# Binding the loops and strands of a Planctomycetota carboxypeptidase regulatory-like domain

The surface covered by the binder is mostly loop, with a few strand residues alongside. One loop presents a run of hydrophobic side chains, another mixes polar groups with an exposed leucine, and a glutamate sits at the edge of the site. It belongs to a carboxypeptidase regulatory-like domain-containing protein from Planctomycetota, and its partner here is a helical minibinder of 64 residues.

Target sequence: MPLRKLFFVTLLFVTLNGCSSRNPDWKETIPVTGVIHVDGEPAEGIHIKFHPKEGVDTDQTTETKAISDAEGKFTASTYELNDGAPVGEYTLTFEWLKLNPVSMQFGDDQLRGKYSKPDKSEHSVTVASGTPVDIGTIELKGKK

Starting binder: QSAEERLLEELKKYVSDERAEELAQMLIRMKKKGFSLEEAEKKFMKLMDHFIAKEIIRSYYKSN

Predicted starting complex, target first:
């Protein structure tokens, strides 16, 4: 008879799910994903910021941001890695800093500031409770 | 295996090999120059995911 099923039930006895990692003071967050292309190619290392359209919650300030990976994919994080964004409407800004490891300085934004101003952004997302968001592919213009 | 080699291997889990080499070189240099853990974390917030960066930088700074 399968001893592993009994062992699994015993592991489920350590059901300290009341010890969830979610802090009860945290806002609900909803998964938000997307992909960044620059000049038609996936772009790694793009810093994405989520700017609330209705302004910052002064009682519980949050920062939601992401970094694109080698395939240009990003997942929003607020309180924990990849936990998403609070419910709300956001404009997105994009910054693509070149790294100089020897000088330990950032180079200029490779996007030349075209996408770094929230009040001029043409990229937005609406985050609603219970509905994970896939923004899809965001096409940016870079070196030209 | 050195602390620097472990740093590079850890970074490669999250970024491309080329980017991992750049980030590792930068962090190694920052530590050698006496940058604090907090200063390194602040710098890396724009270069990789903040939560991942925090784990990796703390692990490297604690290495002998």
């Amino acid at each position: 008879m399968p001893l592993r099923k009994l062992f699994f039930v015993t592991l489920l006895f350590v059901t300290l799910n009341g010890c969830s990692s979610r802090n009860p003071d945290w806002k609900e967050t909803i998964p938000v994903t997307g992909v960044i292309h620059v000049d038609g190619e996936p772009a790694e290392g793009i810093h994405i910021k989520f700017h609330p359209k209705e302004g910052v919650d002064t009682d519980q300030t949050t920062e939601t941001k992401a970094i694109s990976d080698a395939e240009g994919k990003f997942t929003a994080s607020t309180y924990e890695l990849n936990d998403g964004a609070p419910v709300g409407e956001y404009t997105l800004t994009f910054e693509w800093l070149k790294l100089n490891p020897v000088s330990m300085q950032f180079g200029d934004d490779q996007l030349r500031g075209k996408y770094s101003k929230p009040d001029k952004s043409e990229h937005s997302v609406t985050v609603a409770s219970g509905t994970p968001v896939d923004i899809g592919t965001i096409e940016l213009k870079g070196k030209k | 295996q050195s602390a620097e080699e472990r740093l590079l291997e850890e970074l490669k889990k999250y970024v491309s090999d080329e980017r991992a080499e750049e980030l590792a070189q930068m962090l190694i240099r920052m530590k050698k120059k006496g940058f604090s853990l907090e200063e390194a974390e602040k710098k890396f917030m724009k270069l990789m995911d903040h939560f991942i960066a925090k784990e990796i930088i703390r692990s490297y700074y604690k290495s002998n």

Every structure here, and every gain, loss or lack of change in binding, is a computed estimate rather than a measurement.

At the outset, the binder's helices 2 and 3 lie against target Leu97, Leu99, Pro101, Val102, Met104 and Phe106. The start of helix 4 meets the target's Ser77–Leu81 loop, and binder Ser16 reaches target Glu44. Each trial makes substitutions in the parent, the best design so far, and is compared with it. The starting binder is the first parent.

## Trial 1: p.Ser16Ala + p.Lys33Glu + p.Lys46Glu

Together, p.Ser16Ala + p.Lys33Glu + p.Lys46Glu are predicted to diminish binding sharply. In the parent, Ser16 hydrogen-bonds to target Glu44, Lys33 rests on target Met104, and Lys46 forms a salt bridge with target Glu95. Alanine has no hydroxyl to offer, and glutamate at 46 would face a like charge. Either could matter, but the variant has no reliable pose to inspect, and the parent stays.

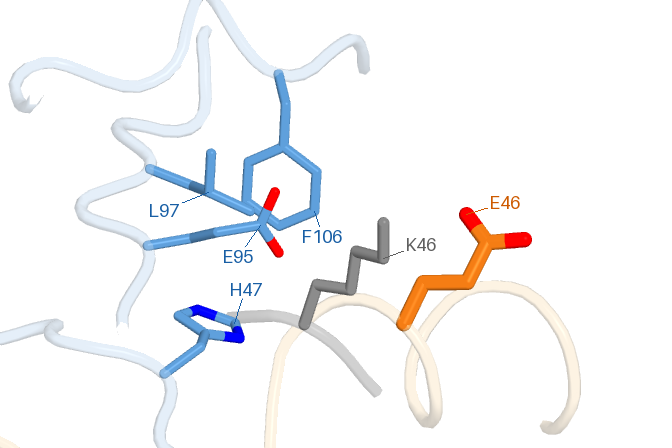
Binder p.Lys46Glu, with the old side chain gray, the new one orange, and target His47, Glu95, Leu97 and Phe106 blue. Throughout, dashed lines are the polar contacts of just the one model drawn; a bond that most other predictions lack is treated as absent in the text.

## Trial 2: p.Phe35Ile + p.Leu47Gln

With p.Phe35Ile + p.Leu47Gln, the design is far less likely to bind, by the model, and is dropped. The parent's Phe35 touches target Met104, while its Leu47 sits against target Leu99 and Phe106. No dependable complex emerges. Putting a polar amide into that hydrophobic contact is a plausible cost, though the lost aromatic ring may contribute too.

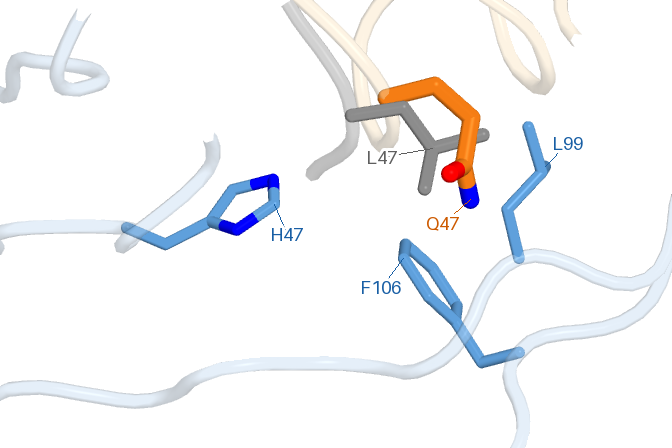
Binder p.Leu47Gln beside target His47, Leu99 and Phe106.

## Trial 3: p.Arg29Leu + p.Asp49His + p.Ile52Leu

The combination p.Arg29Leu + p.Asp49His + p.Ile52Leu is predicted to destabilize the complex severely. The parent's Arg29 hydrogen-bonds to the backbone of target Val102, its Asp49 hydrogen-bonds to target Ser77, and both Asp49 and Ile52 lean on target Leu81. The substitutions alter these polar groups and reshape the side chain at 52. With the binder's placement uncertain, their effects cannot be separated, and none is kept.

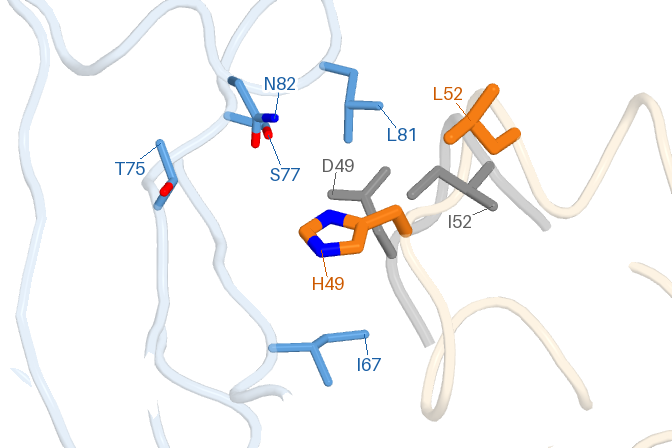
Binder p.Asp49His + p.Ile52Leu near target Ile67, Ser77 and Leu81.

## Trial 4: p.Leu23Pro + p.Gln25Leu + p.Lys33Arg

A large loss of binding is predicted for p.Leu23Pro + p.Gln25Leu + p.Lys33Arg. All lie in the binder's helix 2, where the original residues contact target Leu99, Pro101 and Met104, respectively. Proline lacks the backbone NH that a helix needs, so distortion at 23 is the natural suspect. That remains an inference, since the variant cannot be placed with confidence. The parent is retained.

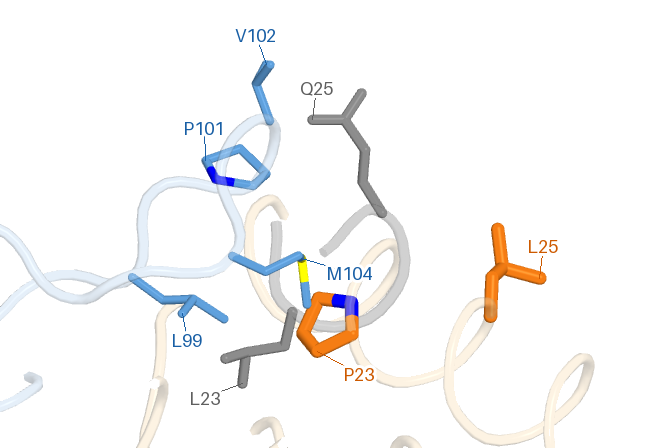
Binder p.Leu23Pro + p.Gln25Leu opposite target Leu99, Pro101, Val102 and Met104.

## Trial 5: p.Gln25Glu

On its own, p.Gln25Glu leaves predicted binding essentially unchanged. Glutamate lies against target Pro101 as glutamine did, suggesting that this contact is indifferent to the charge at the tip. Binder Arg29 loses its hydrogen bond to the target Val102 backbone, with no evident net cost. The variant does not replace the parent.

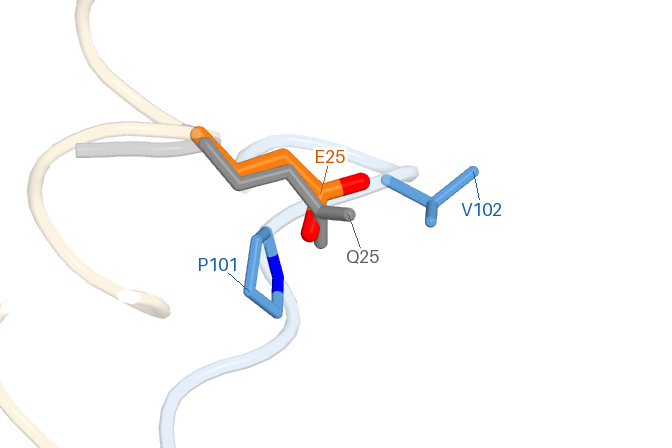
Binder p.Gln25Glu next to target Pro101 and Val102.

## Trial 6: p.Val15Lys

The substitution p.Val15Lys is predicted to diminish binding greatly and is discarded. Binder Val15 sits in a loop and only grazes target Glu44. Lysine might seem a good partner for that acid, yet the model finds no convincing complex. So faint a contact does not explain the loss; perhaps the long, charged side chain disturbs the loop that positions binder Ser16.

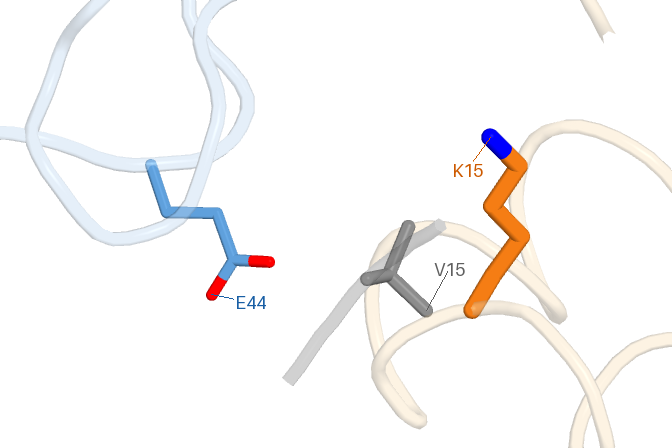
Binder p.Val15Lys near target Glu44.

## Trial 7: p.Phe35Tyr + p.Met45Leu

By the model, p.Phe35Tyr + p.Met45Leu makes the design much less likely to bind. The parent's Phe35 contacts target Met104, and its Met45, in helix 3, just brushes target His47 and Lys65. An added hydroxyl and a branched side chain are modest changes, yet no trustworthy pose remains. The old contacts offer no clear explanation, and the parent stands.

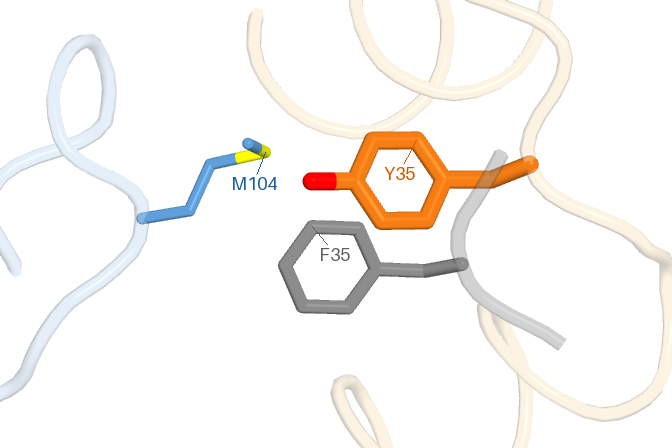
Binder p.Phe35Tyr beside target Met104.

## Trial 8: p.Lys46Asn

Introducing p.Lys46Asn is predicted to destabilize the complex strongly. The parent's lysine lays its aliphatic stem along target Leu97 and Phe106 and pairs its charge with target Glu95. The short, neutral asparagine makes only glancing contact with target His47, Ile67 and Phe106, and binder Leu23 also comes away from target Leu99. Position 46 appears to need length, positive charge or both, so lysine stays.

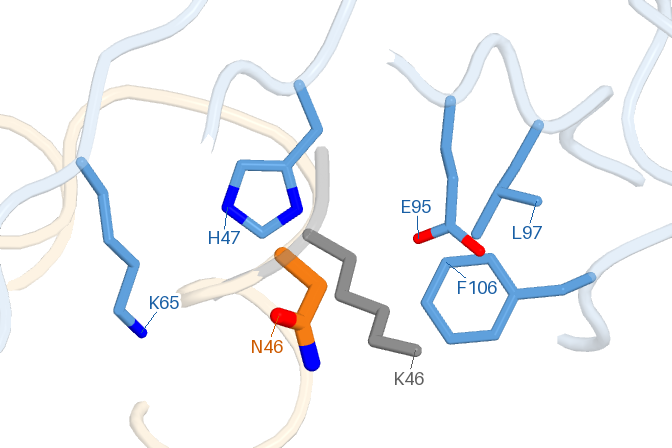
Binder p.Lys46Asn among target His47, Lys65, Glu95, Leu97 and Phe106.

## Trial 9: p.Asp49Asn + p.Ile52Val

Predicted binding falls steeply with p.Asp49Asn + p.Ile52Val, and neither is carried forward. Asparagine keeps the size of binder Asp49 but loses the charge, which could weaken the hydrogen bond to target Ser77. Valine at 52 has less reach toward target Leu81. This corner may need a close fit, although the variant yields no secure pose to show which change matters.

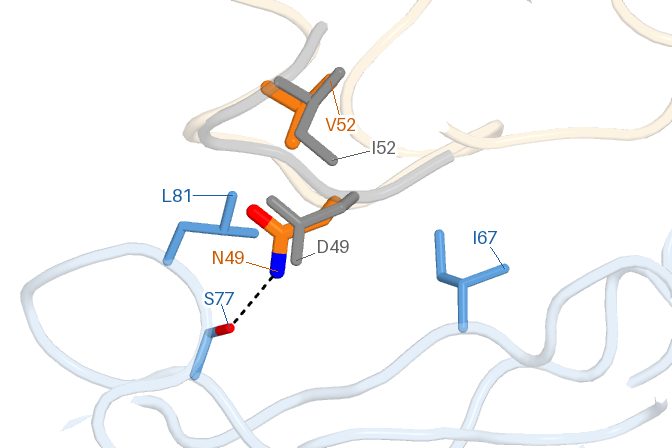
Binder p.Asp49Asn + p.Ile52Val facing target Ile67, Ser77 and Leu81.

## Trial 10: p.Ser16Asp + p.Met26Gly + p.Lys46Glu

The set p.Ser16Asp + p.Met26Gly + p.Lys46Glu is predicted to diminish binding drastically. It puts acids where the parent engages target Glu44 and Glu95, and removes a methionine that spans target Leu99, Pro101 and Met104. Charge repulsion is a reasonable explanation, but the binder's position is unresolved and no single substitution can be blamed. The parent is unchanged.

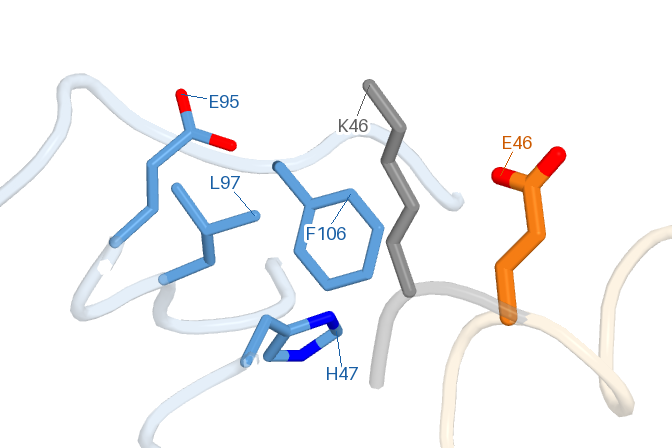
Binder p.Lys46Glu with target His47, Glu95, Leu97 and Phe106.

## Trial 11: p.Ser16Gly + p.Met45Arg

A binder carrying p.Ser16Gly + p.Met45Arg is far less likely to bind, by the model. Glycine removes the hydroxyl that meets target Glu44, while arginine brings a positive charge to a position near target His47 and Lys65. Both could be unfavorable. The complex is too uncertain to distinguish them, and the pair is set aside.

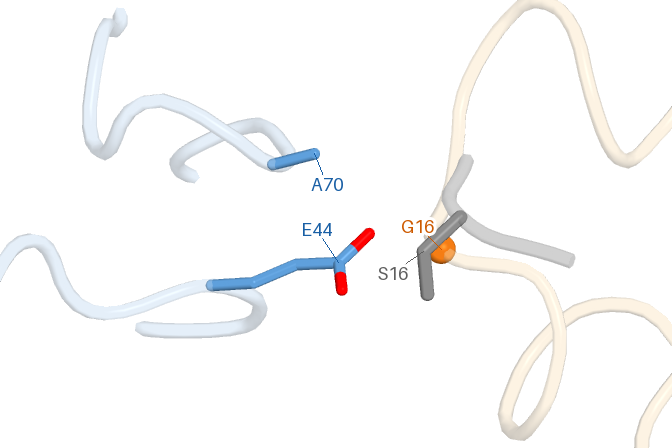
Binder p.Ser16Gly near target Glu44 and Ala70.

## Trial 12: p.Met30Tyr + p.Leu47Ile

For p.Met30Tyr + p.Leu47Ile, the prediction is a heavily destabilized complex. The parent's Met30 lies on target Met104, and its Leu47 on target Leu99 and Phe106. Tyrosine is bulkier and stiffer than methionine, and isoleucine branches closer to the backbone than leucine. Shape may therefore count as well as hydrophobicity here, though there is no credible pose to confirm it. Both original residues stay.

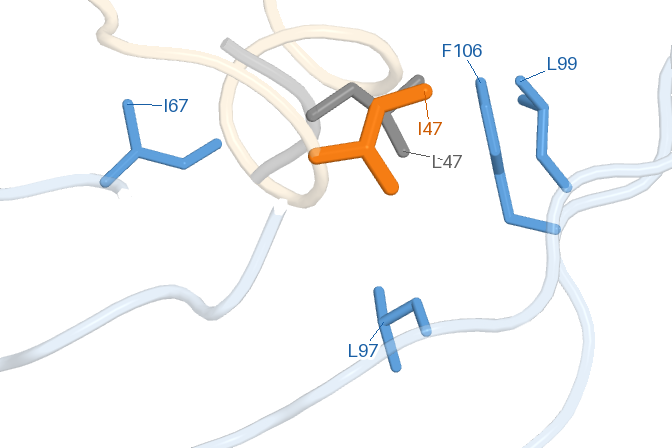
Binder p.Leu47Ile against target Ile67, Leu97, Leu99 and Phe106.

## Trial 13: p.Ser16Gly

Taken alone, p.Ser16Gly is predicted to diminish binding sharply, again leaving no well-defined complex. This substitution is thus sufficient for a loss like that in trial 11. Binder Ser16 hydrogen-bonds to target Glu44 through both side chain and backbone, and glycine probably removes the first interaction while loosening the loop that presents the second. The alanine and aspartate tried earlier also lack the hydroxyl. Serine is kept.

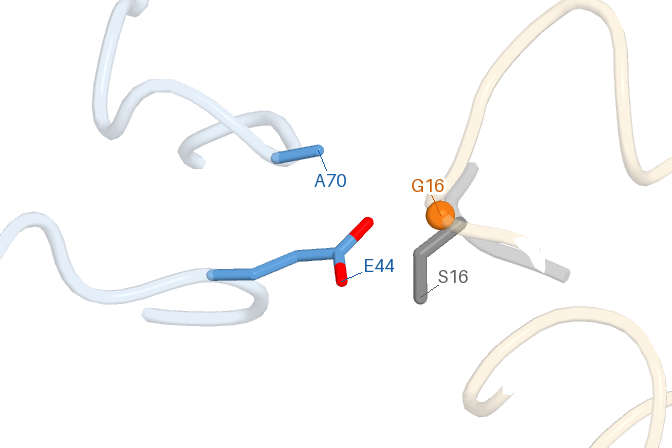
Binder p.Ser16Gly with target Glu44 and Ala70.

## Trial 14: p.Lys43Ile

With p.Lys43Ile, the design is about as likely to bind as the parent, by the model. Lysine at this helix 3 position hydrogen-bonds to the target Met104 backbone and touches target Phe106. Isoleucine gives up the bond, keeps Phe106 and adds target Leu99. Meanwhile, binder Leu23 loses contact with Leu99, and binder Gln25 and Met26 with target Pro101. The gains and losses seem to cancel, and the parent remains.

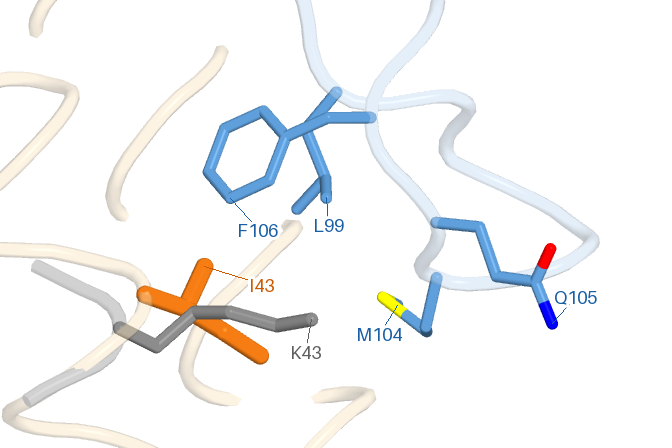
Binder p.Lys43Ile beside target Leu99, Met104, Gln105 and Phe106.

## Trial 15: p.Val15Asn

The substitution p.Val15Asn is predicted to boost binding, and the variant becomes the parent. Asparagine skims target Glu44 just as valine did, and the only other difference is that binder Arg29 loses its hydrogen bond to the target Val102 backbone. The contacts do not account for the gain. Asparagine often suits turns, so it may settle the loop before binder Ser16 in a way that lysine does not.

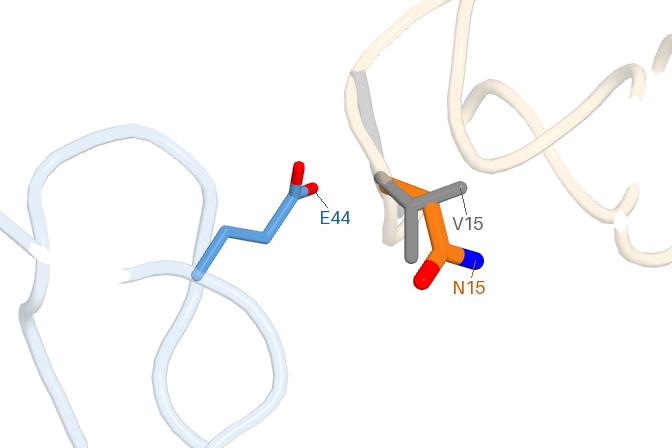
Binder p.Val15Asn near target Glu44.

## Trial 16: p.Gln25Ser + p.Asp49Leu

Relative to the new parent, p.Gln25Ser + p.Asp49Leu is predicted to destabilize the complex. Serine scarcely reaches target Pro101. Leucine at 49 gives up the hydrogen bond to target Ser77 and the contact with Leu81, lying instead against target Lys65, Ala66 and Ile67. Binder Phe51 also loses touch with target Thr78. The new packing apparently fails to repay these losses, and the pair is not adopted.

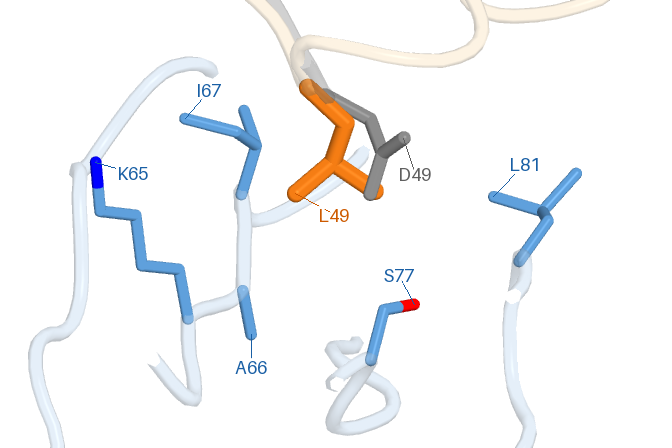
Binder p.Asp49Leu among target Lys65, Ala66, Ile67, Ser77 and Leu81.

## Trial 17: p.Arg29Asn + p.Lys33Asn

The pair p.Arg29Asn + p.Lys33Asn makes the design more likely to bind, by the model, and is carried forward. In the parent, Arg29 simply rests on target Val102 and Met104. Asn29 leaves Val102 but hydrogen-bonds to the backbone of target Pro101, and both asparagines keep contact with Met104. A short amide may fit this loop better than a long, flexible cation, although neither substitution is tested alone.

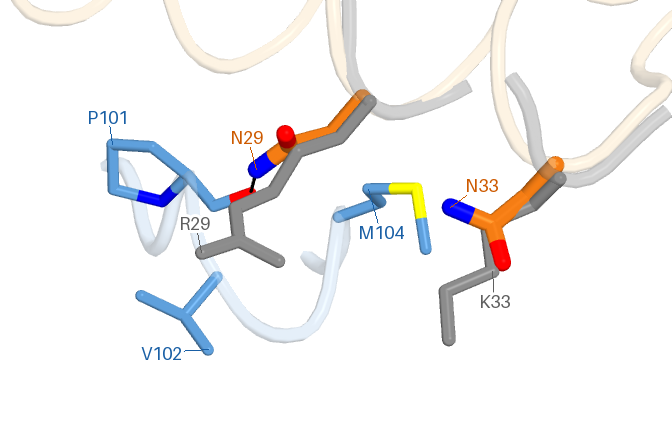
Binder p.Arg29Asn + p.Lys33Asn along target Pro101, Val102 and Met104.

## Trial 18: p.Gln25Glu + p.Met26Gly + p.Phe51Ile

In combination, p.Gln25Glu + p.Met26Gly + p.Phe51Ile are predicted to stabilize the complex, giving a new parent. Glu25 stays on target Pro101, while Gly26 retains only a trace of methionine's contacts with target Leu99, Pro101 and Met104. Ile51 holds target Tyr79, Glu80 and Leu81 but releases Ser77 and Thr78.

The added contacts appear elsewhere. Binder Met30 and Phe44 now meet target Leu99 as binder Leu23 leaves it, and binder Glu22 trades its contact with Pro101 for a salt bridge to target Lys98. Removing the methionine may let the target loop nestle differently between the helices. The credit cannot be assigned, though p.Gln25Glu alone was neutral in an earlier parent.

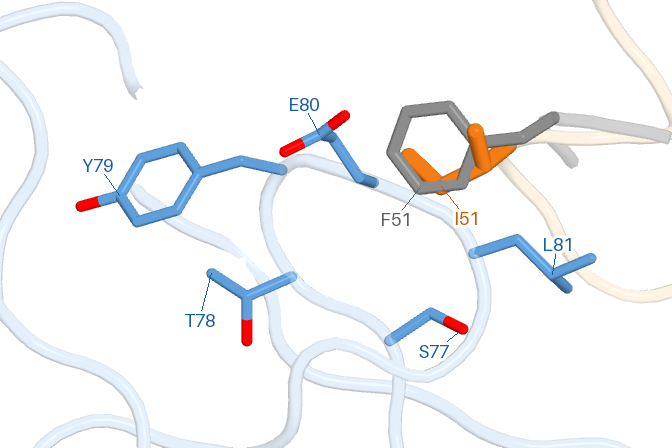
Binder p.Phe51Ile against target Ser77, Thr78, Tyr79, Glu80 and Leu81.

## The resulting design

The best design overall comes from trial 18 and carries p.Val15Asn + p.Gln25Glu + p.Met26Gly + p.Arg29Asn + p.Lys33Asn + p.Phe51Ile. It is predicted to bind far better than the starting binder, and its interface is modelled with confidence.

Final binder: QSAEERLLEELKKYNSDERAEELAEGLINMKKNGFSLEEAEKKFMKLMDHIIAKEIIRSYYKSN

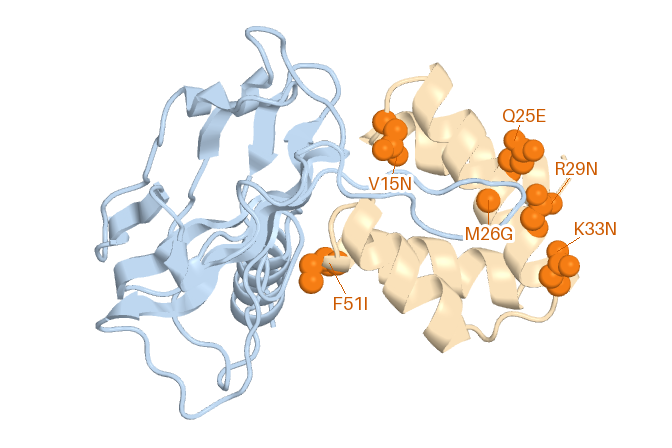
The whole final complex, with the target pale blue, the binder pale orange, and side chains that differ from the start as orange spheres.

## What this target wants from a binder

The predictions favor hydrophobic cover for target Leu97, Leu99, Met104 and Phe106, supplied by binder Met30, Phe35, Phe44, Leu47 and the stems of Lys43 and Lys46. Lysine is preferred at 46, although its salt bridge to target Glu95 is absent from the final model, which suggests that its reach matters. Position 43 also accepts isoleucine. Along the rim of this patch, the favored combination is Glu22 beside target Lys98, glutamate or glutamine at 25, glycine at 26, and asparagines at 29 and 33.

At target Glu44, the predictions favor binder Ser16 preceded by asparagine. At the target's Ser77–Leu81 loop, they favor hydrogen bonds to Ser77 from binder Asp49 and His50, with Ile51 and Ile52 covering Leu81.

The clearest things to avoid, each predicted to be costly alone, are lysine at binder position 15, glycine at 16 and asparagine at 46. Acids facing target Glu44 or Glu95, proline within helix 2, and replacements at binder positions 30, 35, 45, 47, 49 or 52 also accompany predicted losses, but only in combinations, so those cautions are less certain.